The target was the mitochondrial import inner membrane translocase subunit from Lichtheimia.

Target sequence: MADGEQGLPGGLGGVSTDPTTPKQTVDDYLKQYGGPNSALSKNCDPECSAAADEQKRQECYKTCIKAIAPLMDLPEPQF

Starting binder, the first template: SLSKKEKKKKILKILKKFPVDFDEKEFLRNSKDFSDKDLDLFLEGAEEMAKAAKGEYKKIMLRAAKRMKKKSGKKEVAELFLAAMAAA

Predicted structure:
């Protein structure tokens, strides 16, 4: 592992691929069903975009999307 | 009983009391086909938000949207409510 190198995805274990089903990312879900005027983005962005780190941001969005998506008849996220 | 126009007027009056990012023109456009029942459910949710204590807005908003989804059956009612109340 190169010390201090950015962009090396395998620093902790390399690429892990799940061949059974592709998982959806939070960003993919938001790209498809979100948008600046969407109820999804309007409700989730103020709380989640200010998260302290990327892991907390991801968990925040996952929780928020799971709560709101059924109310809008959006597909259940496959995170 | 109140006309649809009067119900929309009451809803808008309540919504204007919340933070500025509410789009009145979009509300009127998207509520064009709402029934009297849909508007009653929306108004009920708006009144609950207006009475909510600080820190309770998200809980009350989601509860009201869930009730709208269940009783109206139209995703458009709950969806519009969630969008309108997002800044609360």
């Amino acid at each position: 592992m190169a010390d201090g190198e950015q962009g090396l995805p395998g620093g902790l274990g390399g690429v892990s691929t799940d061949p059974t089903t592709p998982k959806q990312t939070v960003d993919d879900y938001l790209k498809q069903y979100g948008g600046p005027n969407s109820a999804l983005s309007k409700n989730c962005d103020p709380e989640c975009s200010a998260a302290a780190d990327e892991q907390k941001r991801q968990e925040c969005y996952k929780t928020c999307i799971k709560a709101i998506a059924p109310l809008m008849d959006l597909p259940e996220p496959q995170f | 009983s109140l006309s649809k126009k009067e119900k929309k007027k009451k809803i808008l009056k309540i919504l204007k009391k919340f933070p500025v990012d509410f789009d009145e023109k979009e509300f009127l456009r998207n509520s064009k086909d709402f029934s009297d029942k849909d508007l009653d459910l929306f108004l009920e949710g708006a009144e609950e938000m207006a009475k909510a204590a600080k820190g309770e807005y998200k809980k009350i908003m989601l509860r009201a949207a869930k009730r709208m989804k269940k009783k109206s059956g139209k995703k458009e009612v709950a969806e519009l409510f969630l969008a309108a109340m997002a800044a609360a």

All structures and binding outcomes were computed, not measured.

## Mutant 1

The binder's replacements were Asp21 to Asn, Lys66 to His and Glu79 to Asp. Asp21 had no steady target contact, while Lys66 and Glu79 packed against target Leu71 and Met72, respectively. The predicted interaction lost strength against the template. No reliable pose emerged, perhaps because the shorter side chains could not reach these hydrophobic residues.

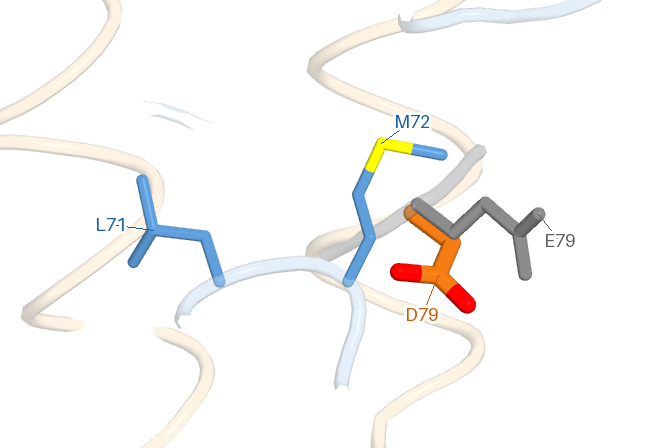
Glu79 to Asp near target Leu71 and Met72, with old side chains gray, new ones orange and target residues blue. Only one of the repeated predictions is pictured each time, with dashes for its possible hydrogen bonds; the discussion ignores those that don't recur across predictions.

## Mutant 2

Leu62 to Met, Lys75 to Tyr and Ala83 to Val altered residues that respectively grazed target Ile68 and Leu71, lay against Met72 and Asp73, and touched Ala39. In the model, this appeared to impair binding. The pose was uncertain; the bulkier Tyr or Val may have fitted poorly.

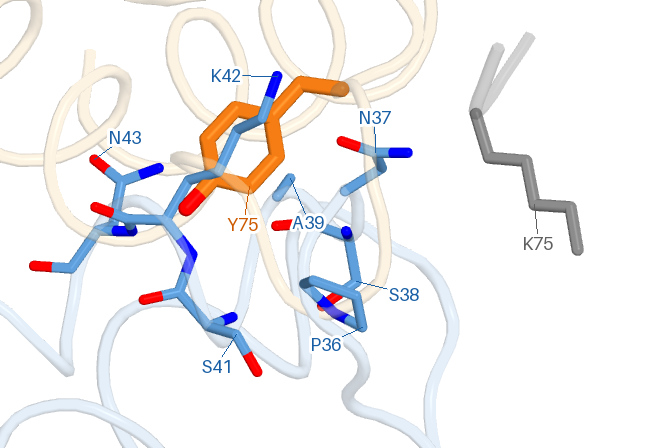
Lys75 to Tyr, superimposed on the template's pose, with target residues including Ala39, Lys42 and Asn43.

## Mutant 3

This mutant combined Lys58 to Ser, Met61 to Leu and Leu82 to Met. Lys58 formed a salt bridge with target Glu47, Met61 touched Asn43, and Leu82 made a backbone hydrogen bond to Asn43 while contacting Leu71. Predicted binding worsened. Placement was unreliable, possibly because Ser could not supply the salt bridge.

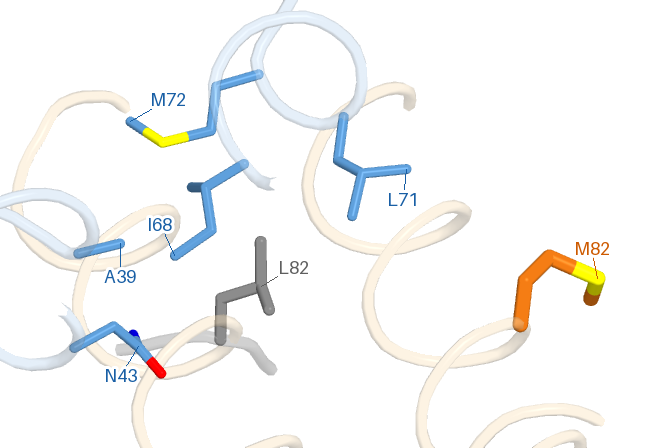
Leu82 to Met, superimposed on the template's pose, near target Asn43, Ile68 and Leu71.

## Mutant 4

Lys58 to Ala, Ala78 to Gly and Leu82 to Pro changed the partner of target Glu47 and two helix 5 residues near target Leu71. The model indicated a weaker interface. It gave no dependable pose. Ala lacks the charge, and Gly and Pro both tend to destabilize helices.

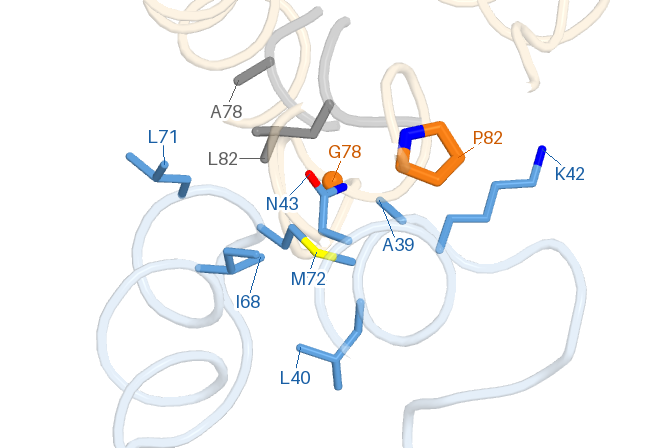
Leu82 to Pro and Ala78 to Gly, superimposed on the template's pose, near target Asn43 and Leu71.

## Mutant 5

Binder Leu43, which had no steady target contact, became Phe, alongside Lys58 to Ser and Met61 to Leu, opposite target Glu47 and Asn43. The computed interaction was weaker than the template's. The pose was again unresolved. The pair shared with mutant 3 was a plausible cause, though never tested alone.

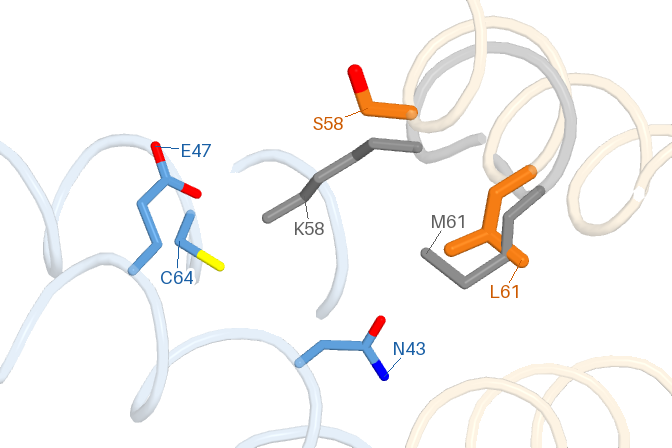
Lys58 to Ser and Met61 to Leu, superimposed on the template's pose, near target Asn43 and Glu47.

## Mutant 6

Asp21 to Glu, away from the interface, accompanied Lys58 to Met, opposite target Glu47, and Ala86 to Asn, in a loop touching target Lys42 and Asn43. Modeled binding was impaired. No trustworthy pose was found; Met approximates the length of Lys but lacks its charge.

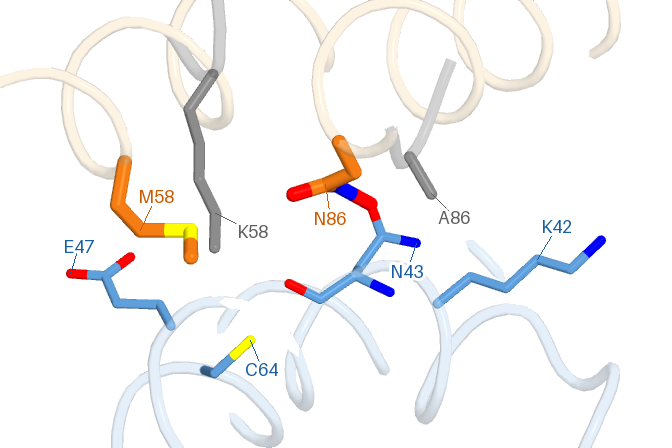
Ala86 to Asn and Lys58 to Met near target Lys42, Asn43 and Glu47.

## Mutant 7

Pro19 to Glu changed a loop residue without steady target contact, and Met61 to Lys changed one resting against target Asn43. Predicted binding improved, and this became the template. Lys61 hydrogen-bonded to Asn43, while binder Ala86 lost contact with that residue. An amine probably suited the polar amide better than Met did, although Glu19 may have contributed indirectly.

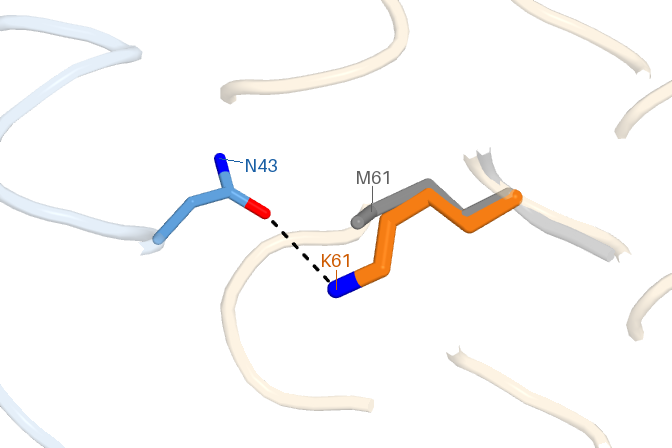
Met61 to Lys beside target Asn43.

## Mutant 8

Phe22 to Pro and Met68 to Ile, both outside the steady contacts, accompanied Lys75 to His, against target Met72 and Asp73. The model indicated a stronger interface, and all three were carried forward. His75 kept the packing and added a hydrogen bond to Asp73, a plausible but not isolated source of the gain. Pro22 and Ile68 made no steady target contact.

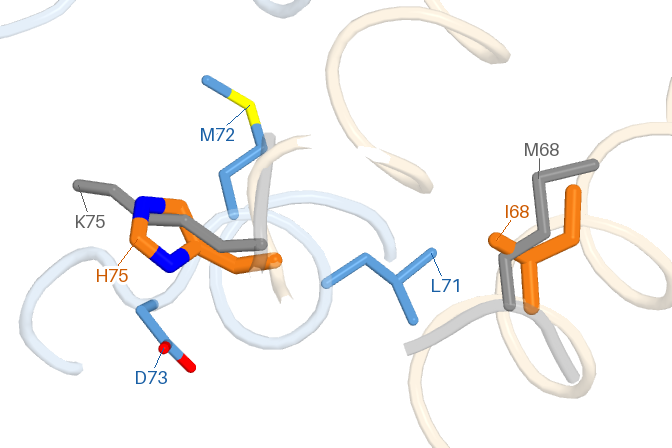
Lys75 to His and Met68 to Ile, with target Leu71, Met72 and Asp73.

## Mutant 9

The replacements were Lys69 to Gln, Leu82 to Val and Ala86 to Gly. In the template, Lys69 formed a salt bridge with target Asp73, hydrogen-bonded to the Pro70 backbone and touched Leu71. Leu82 engaged target Asn43 and Leu71, and Ala86 met Lys42. The predicted interaction lost much of its strength. The pose was indeterminate, perhaps reflecting lost charge and reduced packing.

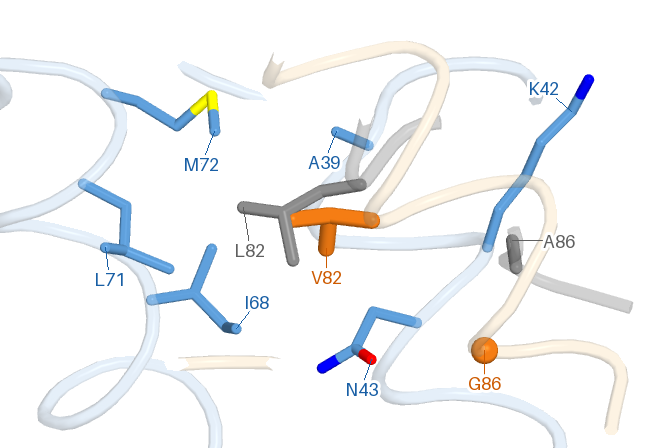
Leu82 to Val and Ala86 to Gly near target Lys42, Asn43 and Leu71.

## Mutant 10

Lys58 to Gln, Ala83 to Ser and Ala86 to Tyr changed the partners of target Glu47, Ala39 and Lys42, respectively. Modeled binding was severely impaired. Gln58 touched Glu47 without a salt bridge, Ser83 only brushed Ala39 and its neighbors, and Tyr86 had no steady contact. New packing of binder Leu62 on target Ile68, and binder Leu82 on target Asn43, apparently did not compensate.

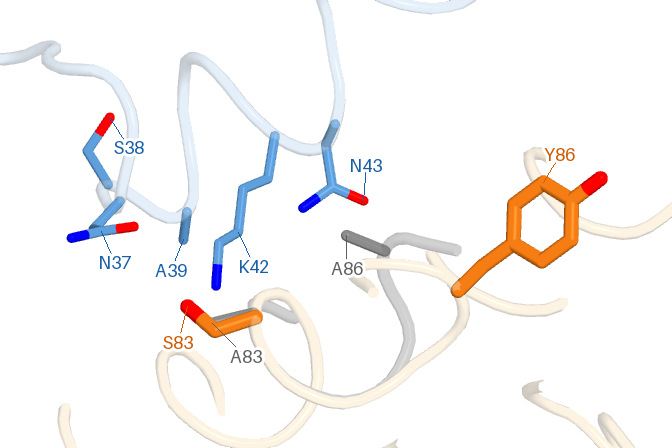
Ala83 to Ser and Ala86 to Tyr near target Ala39, Lys42 and Asn43.

## Mutant 11

Asn30 to Asp and Ser31 to Ala altered binder helix 2, where neither residue steadily contacted the target. Predicted binding worsened sharply. No reliable pose remained, a result the contacts did not explain.

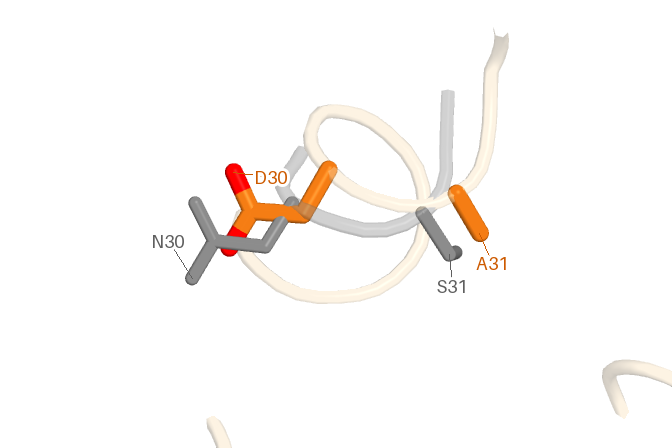
Asn30 to Asp and Ser31 to Ala, superimposed on the template's pose, with no target residue close enough to draw.

## Mutant 12

This mutant carried Lys66 to Met, His75 to Asp and Ala86 to Pro. The old residues touched target Leu71, the Met72–Asp73 pair and Lys42, respectively. The model indicated a much weaker interface. Placement was uncertain, and Asp75 may have repelled target Asp73, to which His had hydrogen-bonded.

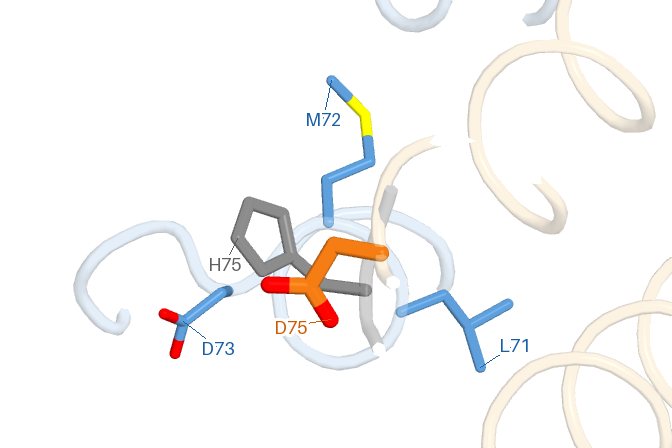
His75 to Asp near target Leu71, Met72 and Asp73.

## Mutant 13

Leu82 to Asn and Ala83 to Gln changed helix 5 where it met target Asn43, Leu71 and Ala39. The computed interaction fell far below the template's. No dependable pose emerged; polar amides probably suited the nonpolar Leu71 and Ala39 poorly.

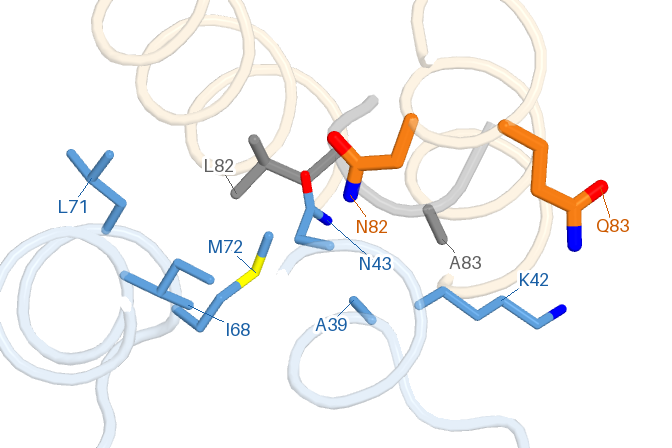
Leu82 to Asn and Ala83 to Gln near target Ala39, Asn43 and Leu71.

## Mutant 14

Arg29 to Lys and Val77 to Ala, at sites without steady target contact, accompanied Lys66 to Arg, against target Leu71. In the model, this appeared to enhance binding, and the mutant became the template. Arg66 still packed against Leu71, and the other two remained off the interface. The contacts offered no clear explanation.

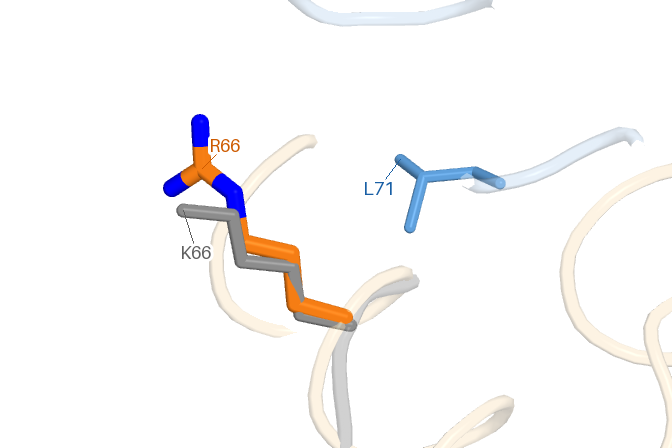
Lys66 to Arg beside target Leu71.

## Mutant 15

The replacements were Arg66 to His, Ala78 to Val and Ala83 to Pro. Arg66 lay against target Leu71, Ala78 grazed it, and Ala83 touched Ala39. Predicted binding worsened greatly. The pose was unresolved, as with His66 in mutant 1, and Pro may also have distorted helix 5.

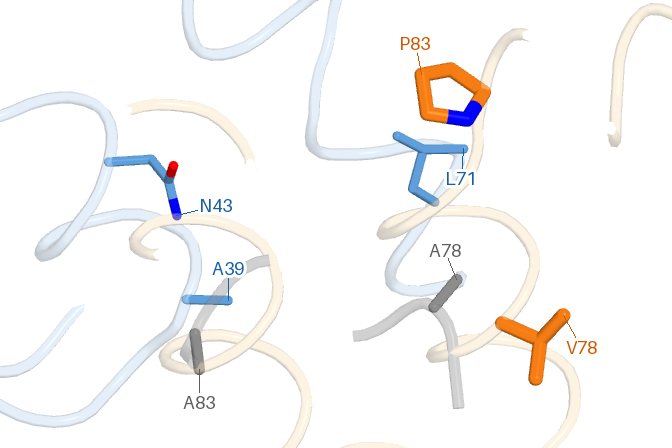
Ala83 to Pro and Ala78 to Val, superimposed on the template's pose, near target Ala39, Asn43 and Leu71.

## Mutant 16

Lys58 to Arg and Lys69 to Glu changed the salt-bridge partners of target Glu47 and Asp73; Lys69 also engaged target Pro70 and Leu71. The modeled interface weakened substantially. No trustworthy pose was found. Placing a negative charge opposite Asp73 seemed the likelier cause, since Arg58 remained positive.

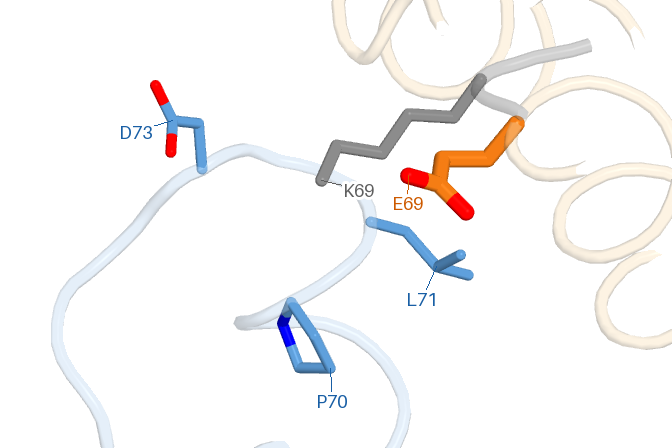
Lys69 to Glu near target Pro70, Leu71 and Asp73.

## Mutant 17

Leu62 to Ile, Ala65 to Phe and His75 to Phe were combined. Leu62 grazed target Ala67 and Ile68, Ala65 grazed Leu71, and His75 engaged Met72 and Asp73. The predicted interaction was far weaker than the template's. Placement was unreliable. Phe75 could not hydrogen-bond to Asp73, and Phe65 may have crowded Leu71.

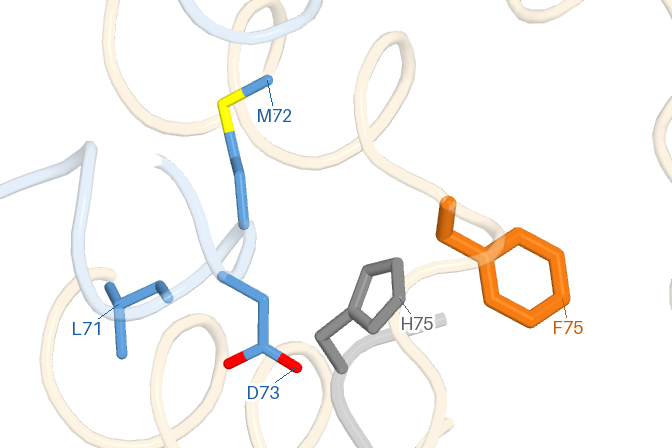
His75 to Phe, superimposed on the template's pose, near target Leu71, Met72 and Asp73.

## Final design and target preferences

Mutant 14 was the best design, with a confidently modeled interface and predicted binding far better than the start. It carried Pro19 to Glu, Phe22 to Pro, Arg29 to Lys, Met61 to Lys, Lys66 to Arg, Met68 to Ile, Lys75 to His and Val77 to Ala.

Final sequence: SLSKKEKKKKILKILKKFEVDPDEKEFLKNSKDFSDKDLDLFLEGAEEMAKAAKGEYKKIKLRAARRIKKKSGKHEAAELFLAAMAAA

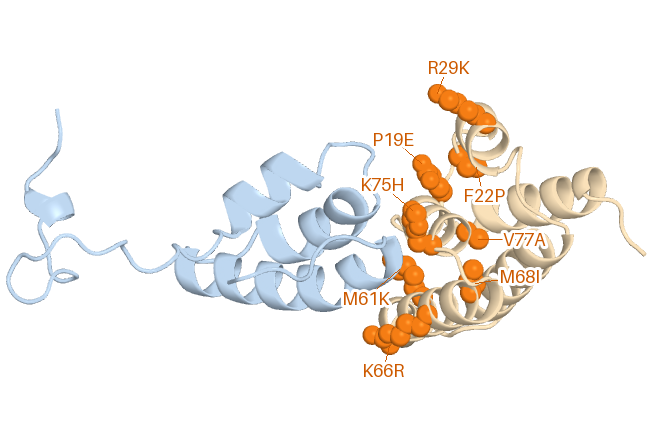
The final complex, with the target pale blue, the binder pale orange and side chains differing from the start as orange spheres.

Because replacements were always combined, the preferences at individual positions remained inferences. On binder helix 4, the predictions favored long, positive side chains: Lys58 for target Glu47, Lys61 for Asn43, Arg66 against Leu71, and Lys69 for Asp73 and the Pro70 backbone. On helix 5, they favored His75 hydrogen-bonded to target Asp73, Glu79 against Met72, and hydrophobic Leu82 against Leu71. Small alanines at binder positions 83 and 86 suited target Ala39 and Lys42.

The predictions disfavored combinations that removed the charge at binder position 58 or 69, placed acids opposite target Asp73, replaced Leu82, enlarged Ala83 or Ala86, or put Pro into helix 5.